A nanobody against a lipoyl-binding domain-containing protein

The target was a lipoyl-binding domain-containing protein from Alicyclobacillaceae, and the sequence shown may be only one domain of it. The binder was a nanobody of 112 residues, numbered here sequentially along the chain.

Target sequence: MDVVLPPLGEHVEACVLTQWLKQVGEVVAMDEPLVEVTTDKVTVEVPAECAGVIRELLVQPGDTVRPGQVICRIDPAGIR

Starting binder sequence: EVQLVESGGGLVQAGGSLRLSCVASGITIEDNSMAWYRQPPGNERDWVATIASGGTYDADSVKGRFTVSRDNAKNTLYLQMNSLEPEDTATYYCWDSRHRIWGQGTLVTVSS

A model of the two together, with the target as the first chain:
């Protein structure tokens, strides 16, 4: 399942990925903090929108990311 | 005090099998998400396999060869490794997601 960066508020068109809070192979729950991003001068934690195992992190710390961009892939198949 | 201790590593010929154990103390592993990672010499730590409530997950590189399991009565996580290849040579680490702790590792060397 592709996970996208959600809208982060009015006038936020891009932000910097600061750090991943989870690693590949780690199980994440819905609404659990997944990644930190920094807009202007504010750092926010973005929650996971699905549960599962993180298969792939598609963006590295320091990269510019935009709402709607696929940032990671989560595999829910083993948590049925 | 919370601790994970791996064991069962050693030298094995290619095609062989090993079973690793990770004994937990100070925590109960039942229903925790736990995982095995490995660090090949001179490389970064790579994910191997994860066990969680409801199922297991494995990396493509070990799919069909490695099986993660646990015995809640013994508070122990296992990794059964079959059809070992020289590329599987690494220090293998147990990891508990709830407490975000690592064991000290057990060395597996696979010779050709």
């Amino acid at each position: 399942m592709d996970v996208v960066l959600p809208p982060l508020g009015e006038h936020v068109e891009a932000c910097v990925l600061t750090q991943w809070l989870k690693q590949v192979g780690e199980v994440v729950a819905m609404d659990e903090p997944l990644v930190e991003v920094t807009t202007d001068k504010v750092t926010v934690e973005v929650p996971a929108e699905c549960a599962g195992v993180i298969r792939e992190l598609l963006v590295q710390p320091g990269d510019t990311v935009r709402p709607g961009q696929v940032i990671c892939r989560i595999d829910p198949a083993g948590i049925r | 005090e919370v601790q994970l201790v791996e064991s069962g590593g050693g030298l094995v010929q290619a095609g062989g099998s090993l079973r690793l154990s990770c004994v937990a103390s100070g925590i109960t592993i039942e229903d925790n998400s736990m995982a095995w990672y490995r660090q090949p010499p001179g490389n970064e730590r790579d994910w191997v396999a994860t066990i969680a409530s409801g199922g297991t997950y494995d990396a493509d590189s070990v799919k069909g060869r490695f099986t993660v399991s646990r015995d809640n009565a013994k508070n122990t996580l296992y990794l059964q490794m079959n059809s070992l290849e020289p590329e599987d040579t690494a220090t293998y680490y147990c990891w508990d997601s709830r407490h975000r702790i690592w064991g000290q590792g057990t060395l597996v060397t696979v010779s050709s």

Every structure and every outcome described here was computed; nothing was measured at the bench.

The site on the target combined strand residues G25, E26, V27, V53, R55 and D75 with loop residues L21, Q23, V24 and P76 to R80. It therefore offered a greasy patch of valines, an acid at E26, and basic side chains at R55 and R80. In the starting model, the binder's framework residues Y37 and W47 covered Q23, V24, G25, V53 and R55. S33 in CDR1 lay against V27, and T50 in CDR2 hydrogen-bonded to the backbone of G25. Y57 and D58, also in CDR2, reached V53, G78 and R55, while W95 and R100 in CDR3 met E26. This binder was the first reference; each mutant below was built on the reference of its moment.

The first mutant combined S33→G in CDR1 with Y57→H in CDR2. With these substitutions, the association of the binder with the target was predicted to deteriorate greatly, and the reference stayed as it was. S33 had touched V27, and Y57 had covered V53 and G78. The model gave no dependable placement for the mutant, so its new contacts cannot be read. Glycine has no side chain to offer V27, and histidine is smaller and more polar than tyrosine, but the two effects cannot be separated.

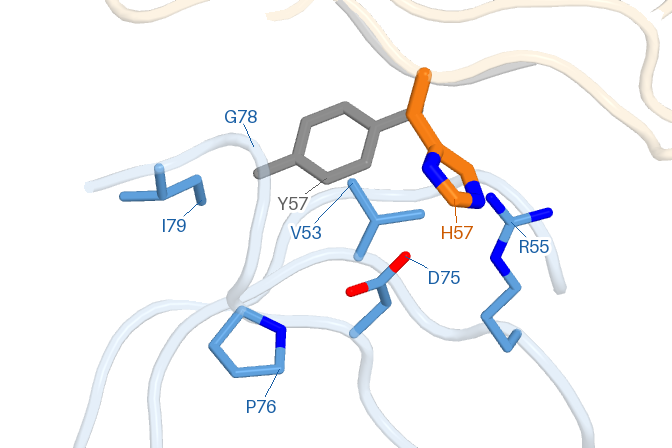
Y57→H, with the old side chain in gray, the new one in orange and target residues including V53, D75 and G78 in blue, the mutant laid onto the earlier pose. Here and below, any dashes link polar atoms that lie close in one sampled model; the discussion ignores those that don't recur across predictions.

The next mutant carried D58→E in CDR2 and R100→K in CDR3. Together they likely made a looser binder than the reference, which was kept. D58 had hydrogen-bonded to R55 through its backbone, and R100 had formed a salt bridge with the target's E26 while sitting near the like-charged K22. No trustworthy pose emerged for the mutant. Both substitutions preserved charge, so charge alone does not explain the loss.

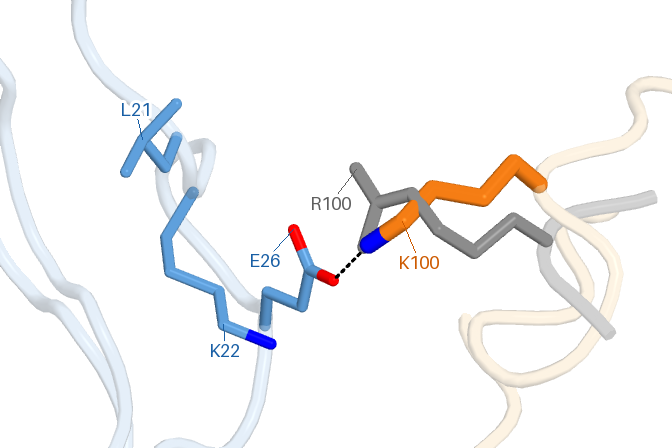
R100→K beside target residues L21, K22 and E26.

Y57→Q was then tested alone in CDR2. The binder's predicted grip on the target was greatly loosened, and the reference was retained. The tyrosine had lain over V53 and G78; where the glutamine would settle could not be modelled reliably. Glutamine is polar and lacks an aromatic ring, which probably suits this largely nonpolar spot poorly.

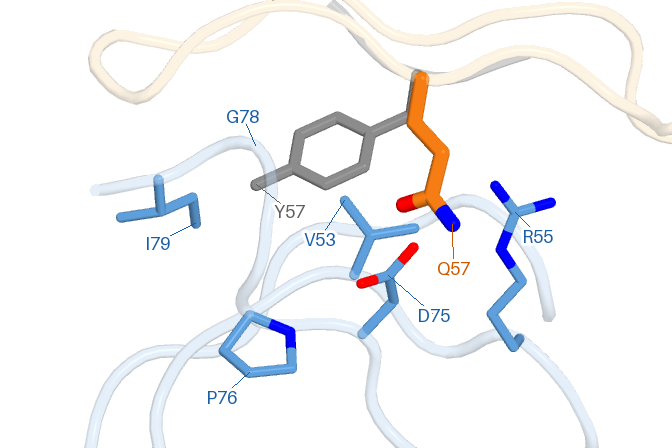
Y57→Q laid onto the earlier pose, near target residues V53, D75, G78 and I79.

W95→T, in CDR3, was also a single substitution. Predicted target affinity versus the reference was far lower, and the reference did not change. W95 had rested against E26, but the threonine mutant yielded no pose worth interpreting. A plausible reason is the loss of a broad aromatic surface, since threonine is much smaller.

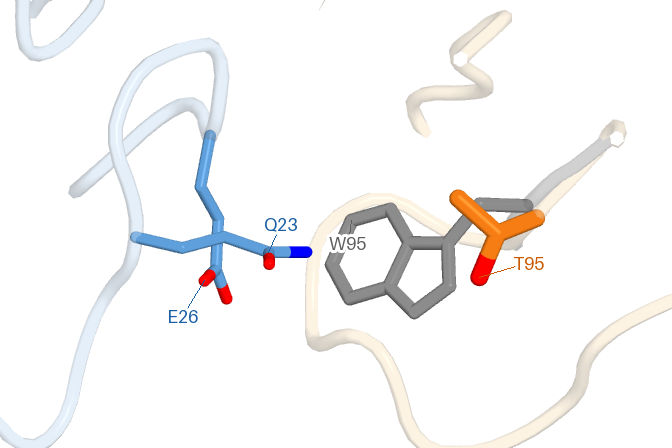
W95→T laid onto the earlier pose, near target residues Q23 and E26.

The following mutant paired Y57→W in CDR2 with S97→Q in CDR3. Its engagement with the target likely intensified, and both substitutions were carried into a new reference. W57 still covered V53, now also lay against D75 and A77, and hydrogen-bonded to the backbone of D75. S97 had made no steady contact; Q97 packed against E26 and V27 and hydrogen-bonded to the backbone of V27. Larger side chains at both positions may have helped, though their shares are unknown.

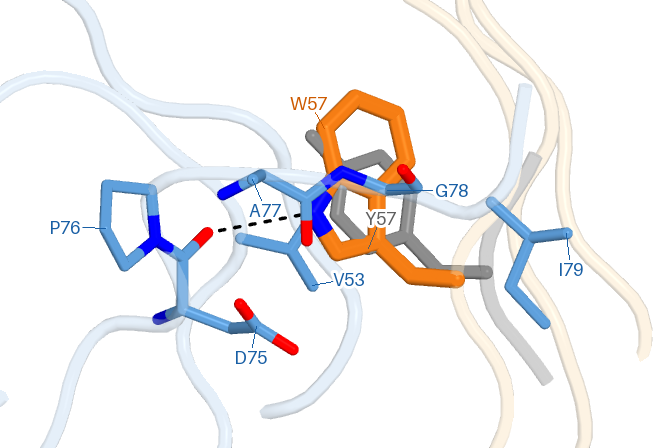
Y57→W among target residues V53, D75, A77 and G78.

G54→D placed an acid in CDR2. With it, the association of the binder with the target was predicted to deteriorate greatly, so the reference remained. G54 had held no steady contact, and the mutant could not be positioned with any assurance. The contacts therefore leave this result unexplained.

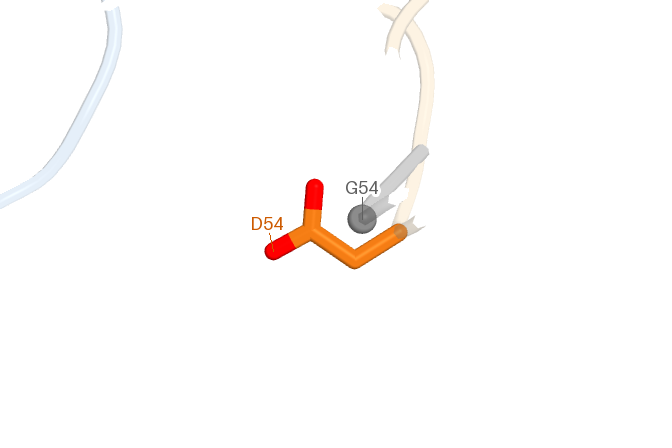
G54→D laid onto the earlier pose, with no target residue close enough to be drawn.

T56→S in CDR2 and W95→F in CDR3 came next. They likely made the binder neither tighter nor looser than the reference, which was kept. S56 gained a backbone-to-backbone hydrogen bond with I79, where T56 had shown no steady contact. W95 had packed on Q23 and E26; F95 kept only E26. Elsewhere, Y37 lost its hydrogen bond to Q23, while W57 gained packing on V27 and Q97 a hydrogen bond to E26. Phenylalanine preserved an aromatic ring, which may be why this position tolerated it.

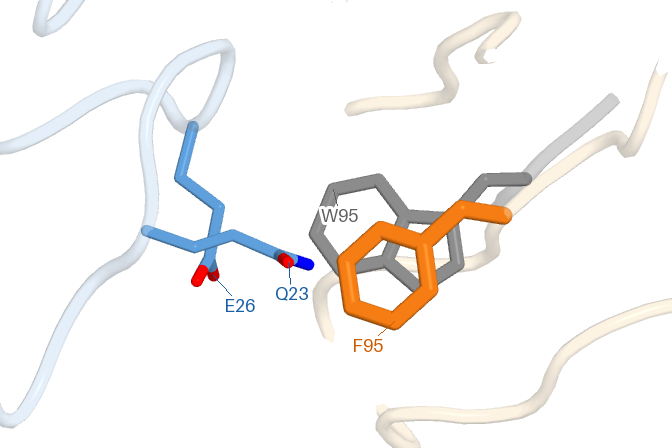
W95→F beside target residues Q23 and E26.

Another mutant joined D58→F in CDR2 to R100→K in CDR3. The binder's predicted grip was greatly loosened, and the reference stood. D58 had contributed its backbone hydrogen bond to R55, and R100 its salt bridge with E26. No reliable arrangement was found for F58 or K100, so the contacts do not show which substitution did the harm.

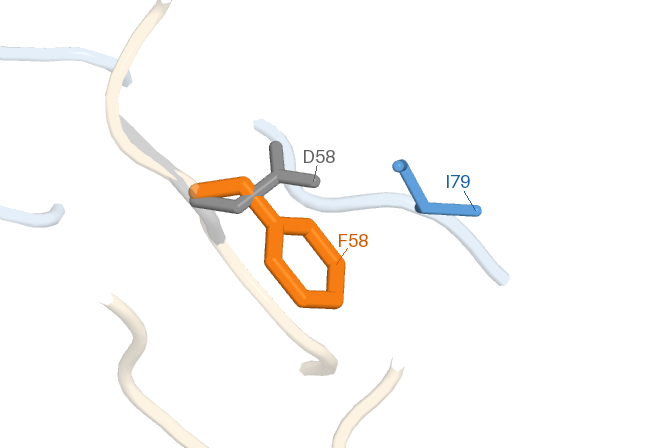
D58→F laid onto the earlier pose, near target residue I79.

S33→A, in CDR1, removed little more than a hydroxyl group. Predicted target affinity versus the reference was nevertheless far lower, and the reference was unchanged. S33 had packed on V27; the alanine mutant had no dependable pose. Since alanine is close to serine in size, the lost polarity may matter more than the lost bulk.

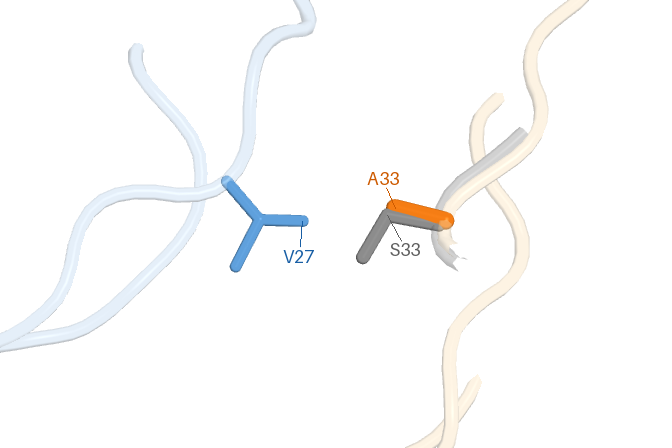
S33→A laid onto the earlier pose, beside target residue V27.

S33→N put a larger polar side chain at the same CDR1 position. The mutant's engagement with the target likely intensified, and N33 joined the reference. Like S33, N33 packed on V27. The only other listed change was a loss, W57 no longer touching A77, so the contacts do not account for the gain. A retained polar group is at least consistent with it.

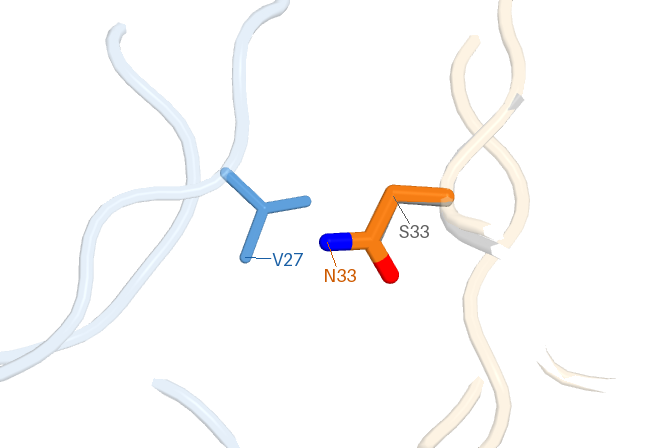
S33→N beside target residue V27.

A52→D in CDR2 was combined with Q97→K in CDR3. With both, the association of the binder with the target was predicted to deteriorate greatly, and the reference was kept. A52 had only grazed V27, while Q97 had packed on E26 and V27 and hydrogen-bonded to the backbone of V27. The mutant's pose was too uncertain to read. An acid set near a valine is probably unfavorable, but the part played by K97 remains open.

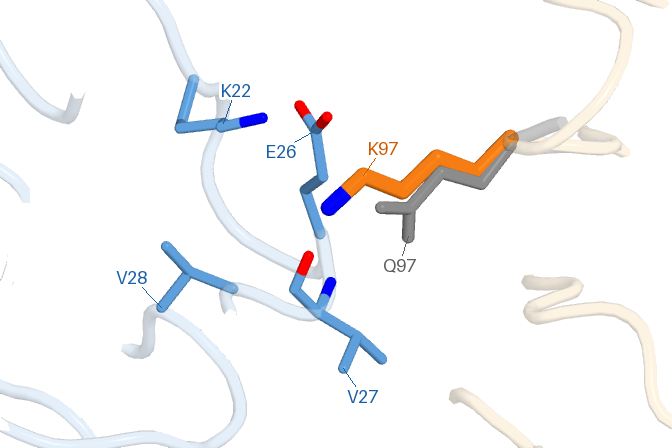
Q97→K laid onto the earlier pose, near target residues K22, E26 and V27.

N33→Q in CDR1 and Q97→F in CDR3 were then introduced together. They likely made a looser binder than the reference, which stayed in place. The whole binding pose changed: Q33 packed on V70 and hydrogen-bonded to its backbone, while F97 lay against R66 and Q69. The contacts of N33 with V27, and of Q97 with E26 and V27, were gone. Both new residues found partners, but on a different part of the target.

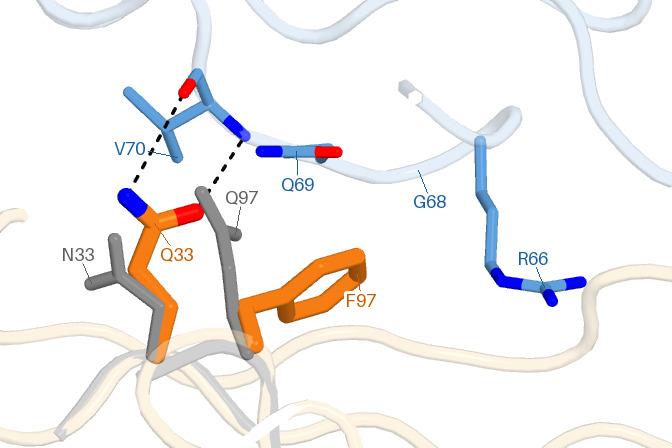
Q97→F and N33→Q, with the old binder laid onto the new pose, near target residues R66, Q69 and V70.

G55→D and D58→L altered two nearby positions in CDR2. The binder's predicted grip on the target was greatly tightened, and both substitutions entered the reference. G55 had made no steady contact; D55 came only lightly near G78, I79 and R80. L58 kept the backbone hydrogen bond to R55. T56 gained hydrogen bonds with I79, and W57 one to the backbone of A77. An acid near R80 is plausibly favorable, but the pair was never split, so neither can be credited alone.

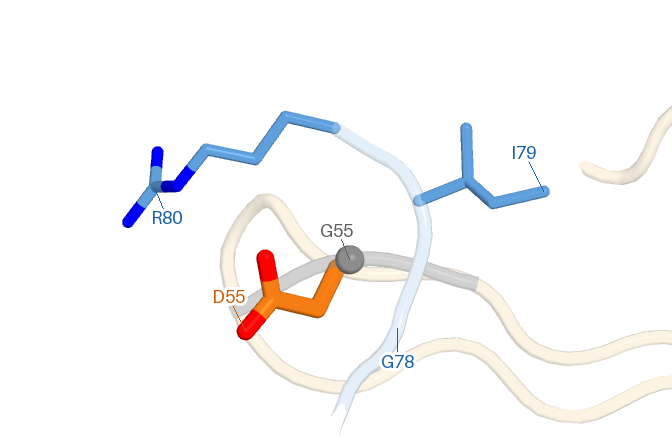
G55→D near target residues G78, I79 and R80.

G54→D returned on this new background, alongside W95→Y in CDR3. Predicted target affinity versus the reference was similar, and the reference was not replaced. G54 had only skimmed I79 and R80, whereas D54 formed a salt bridge with R80. W95 had packed on Q23 and E26; Y95 packed on E26 and hydrogen-bonded to it. Against these gains, Y37 lost its hydrogen bond to Q23, Q97 its hydrogen bond to E26, and R100 its salt bridge with E26. Gains and losses may have offset one another.

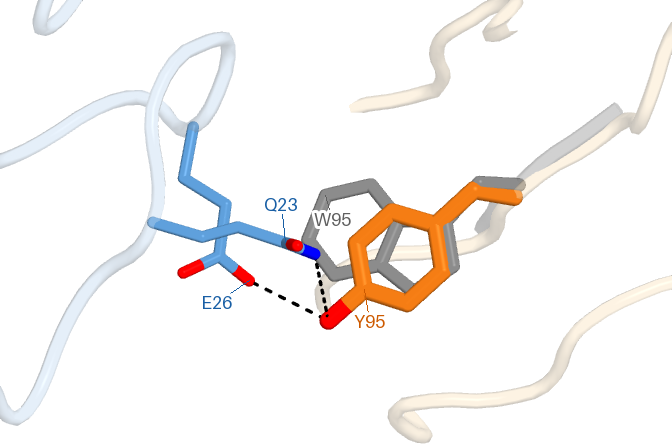
W95→Y beside target residues Q23 and E26.

G54→P and D55→S changed neighboring CDR2 residues. The mutant's engagement with the target likely faded greatly, and the reference was retained. P54 and S55 made the same light contacts as G54 and D55, with I79 and R80 and, from residue 55, G78. Contacts thus do not explain the drop. Proline's stiffness and the loss of the acid are both possible causes.

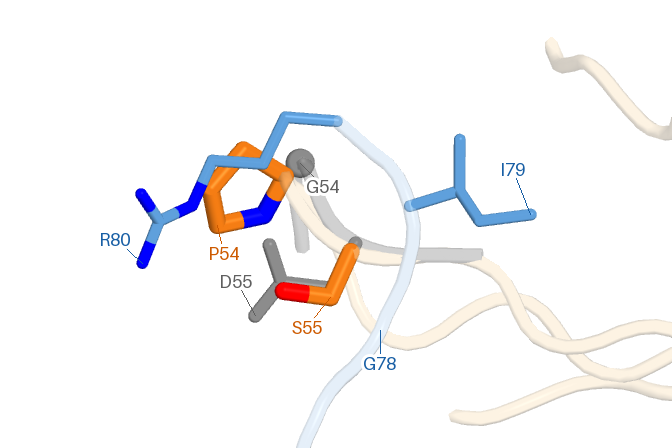
D55→S and G54→P near target residues G78, I79 and R80.

E30→K in CDR1 was joined with G54→D in CDR2. With these substitutions, the association of the binder with the target was predicted to hold, and the reference remained. Residue 30 had no steady contact before or after. D54 again exchanged a light touch on I79 and R80 for a salt bridge with R80, with no predicted net benefit.

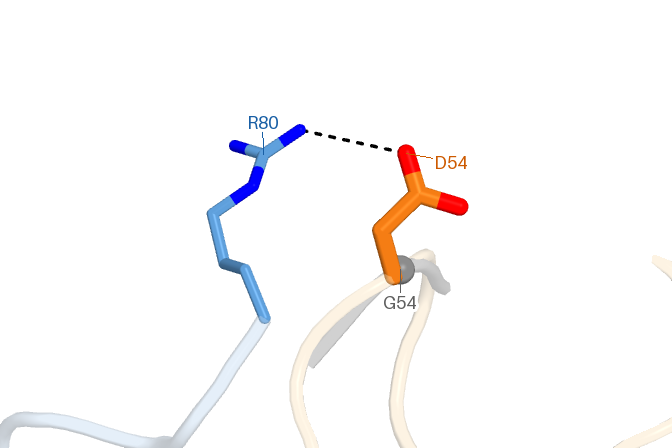
G54→D beside target residue R80.

The overall best was therefore the reference carrying N33, D55, W57, L58 and Q97, predicted to bind far more tightly than the starting binder.

Final binder sequence: EVQLVESGGGLVQAGGSLRLSCVASGITIEDNNMAWYRQPPGNERDWVATIASGDTWLADSVKGRFTVSRDNAKNTLYLQMNSLEPEDTATYYCWDQRHRIWGQGTLVTVSS

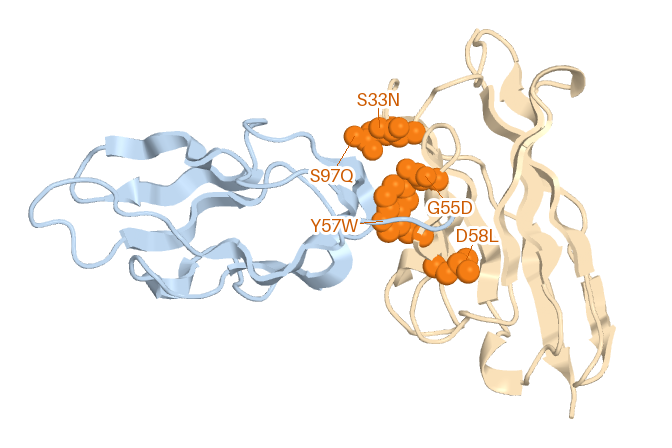
The whole final complex, target in pale blue and binder in pale orange, with the side chains that differ from the start as orange spheres.

For this target, the predictions favor a large aromatic residue at 57, lying over V53 and the D75 to G78 stretch. Tryptophan served there in the best binder, while glutamine alone was strongly disfavored. Position 95, facing Q23 and E26, also favors an aromatic: phenylalanine and tyrosine held level in combinations, and threonine alone did badly. At 33, against V27, a modest polar side chain is favored, with asparagine ahead of serine and alanine far behind.

Other lessons are less certain because substitutions came together. Glutamine at 97 suits E26 and the backbone of V27, and neither lysine nor phenylalanine did well there in company. Arginine at 100 is best kept opposite E26, as both mutants with lysine fell, though each also changed residue 58. Leucine at 58 and aspartate at 55 are favored as a pair. At 54, glycine is the safe choice: aspartate ranged from harmful to neutral despite its salt bridge with R80, and proline failed alongside a second change. Y37, W47 and T50, which hold Q23 to G25, along with V53 and R55, were never varied, so the predictions support leaving them alone without showing that they are essential.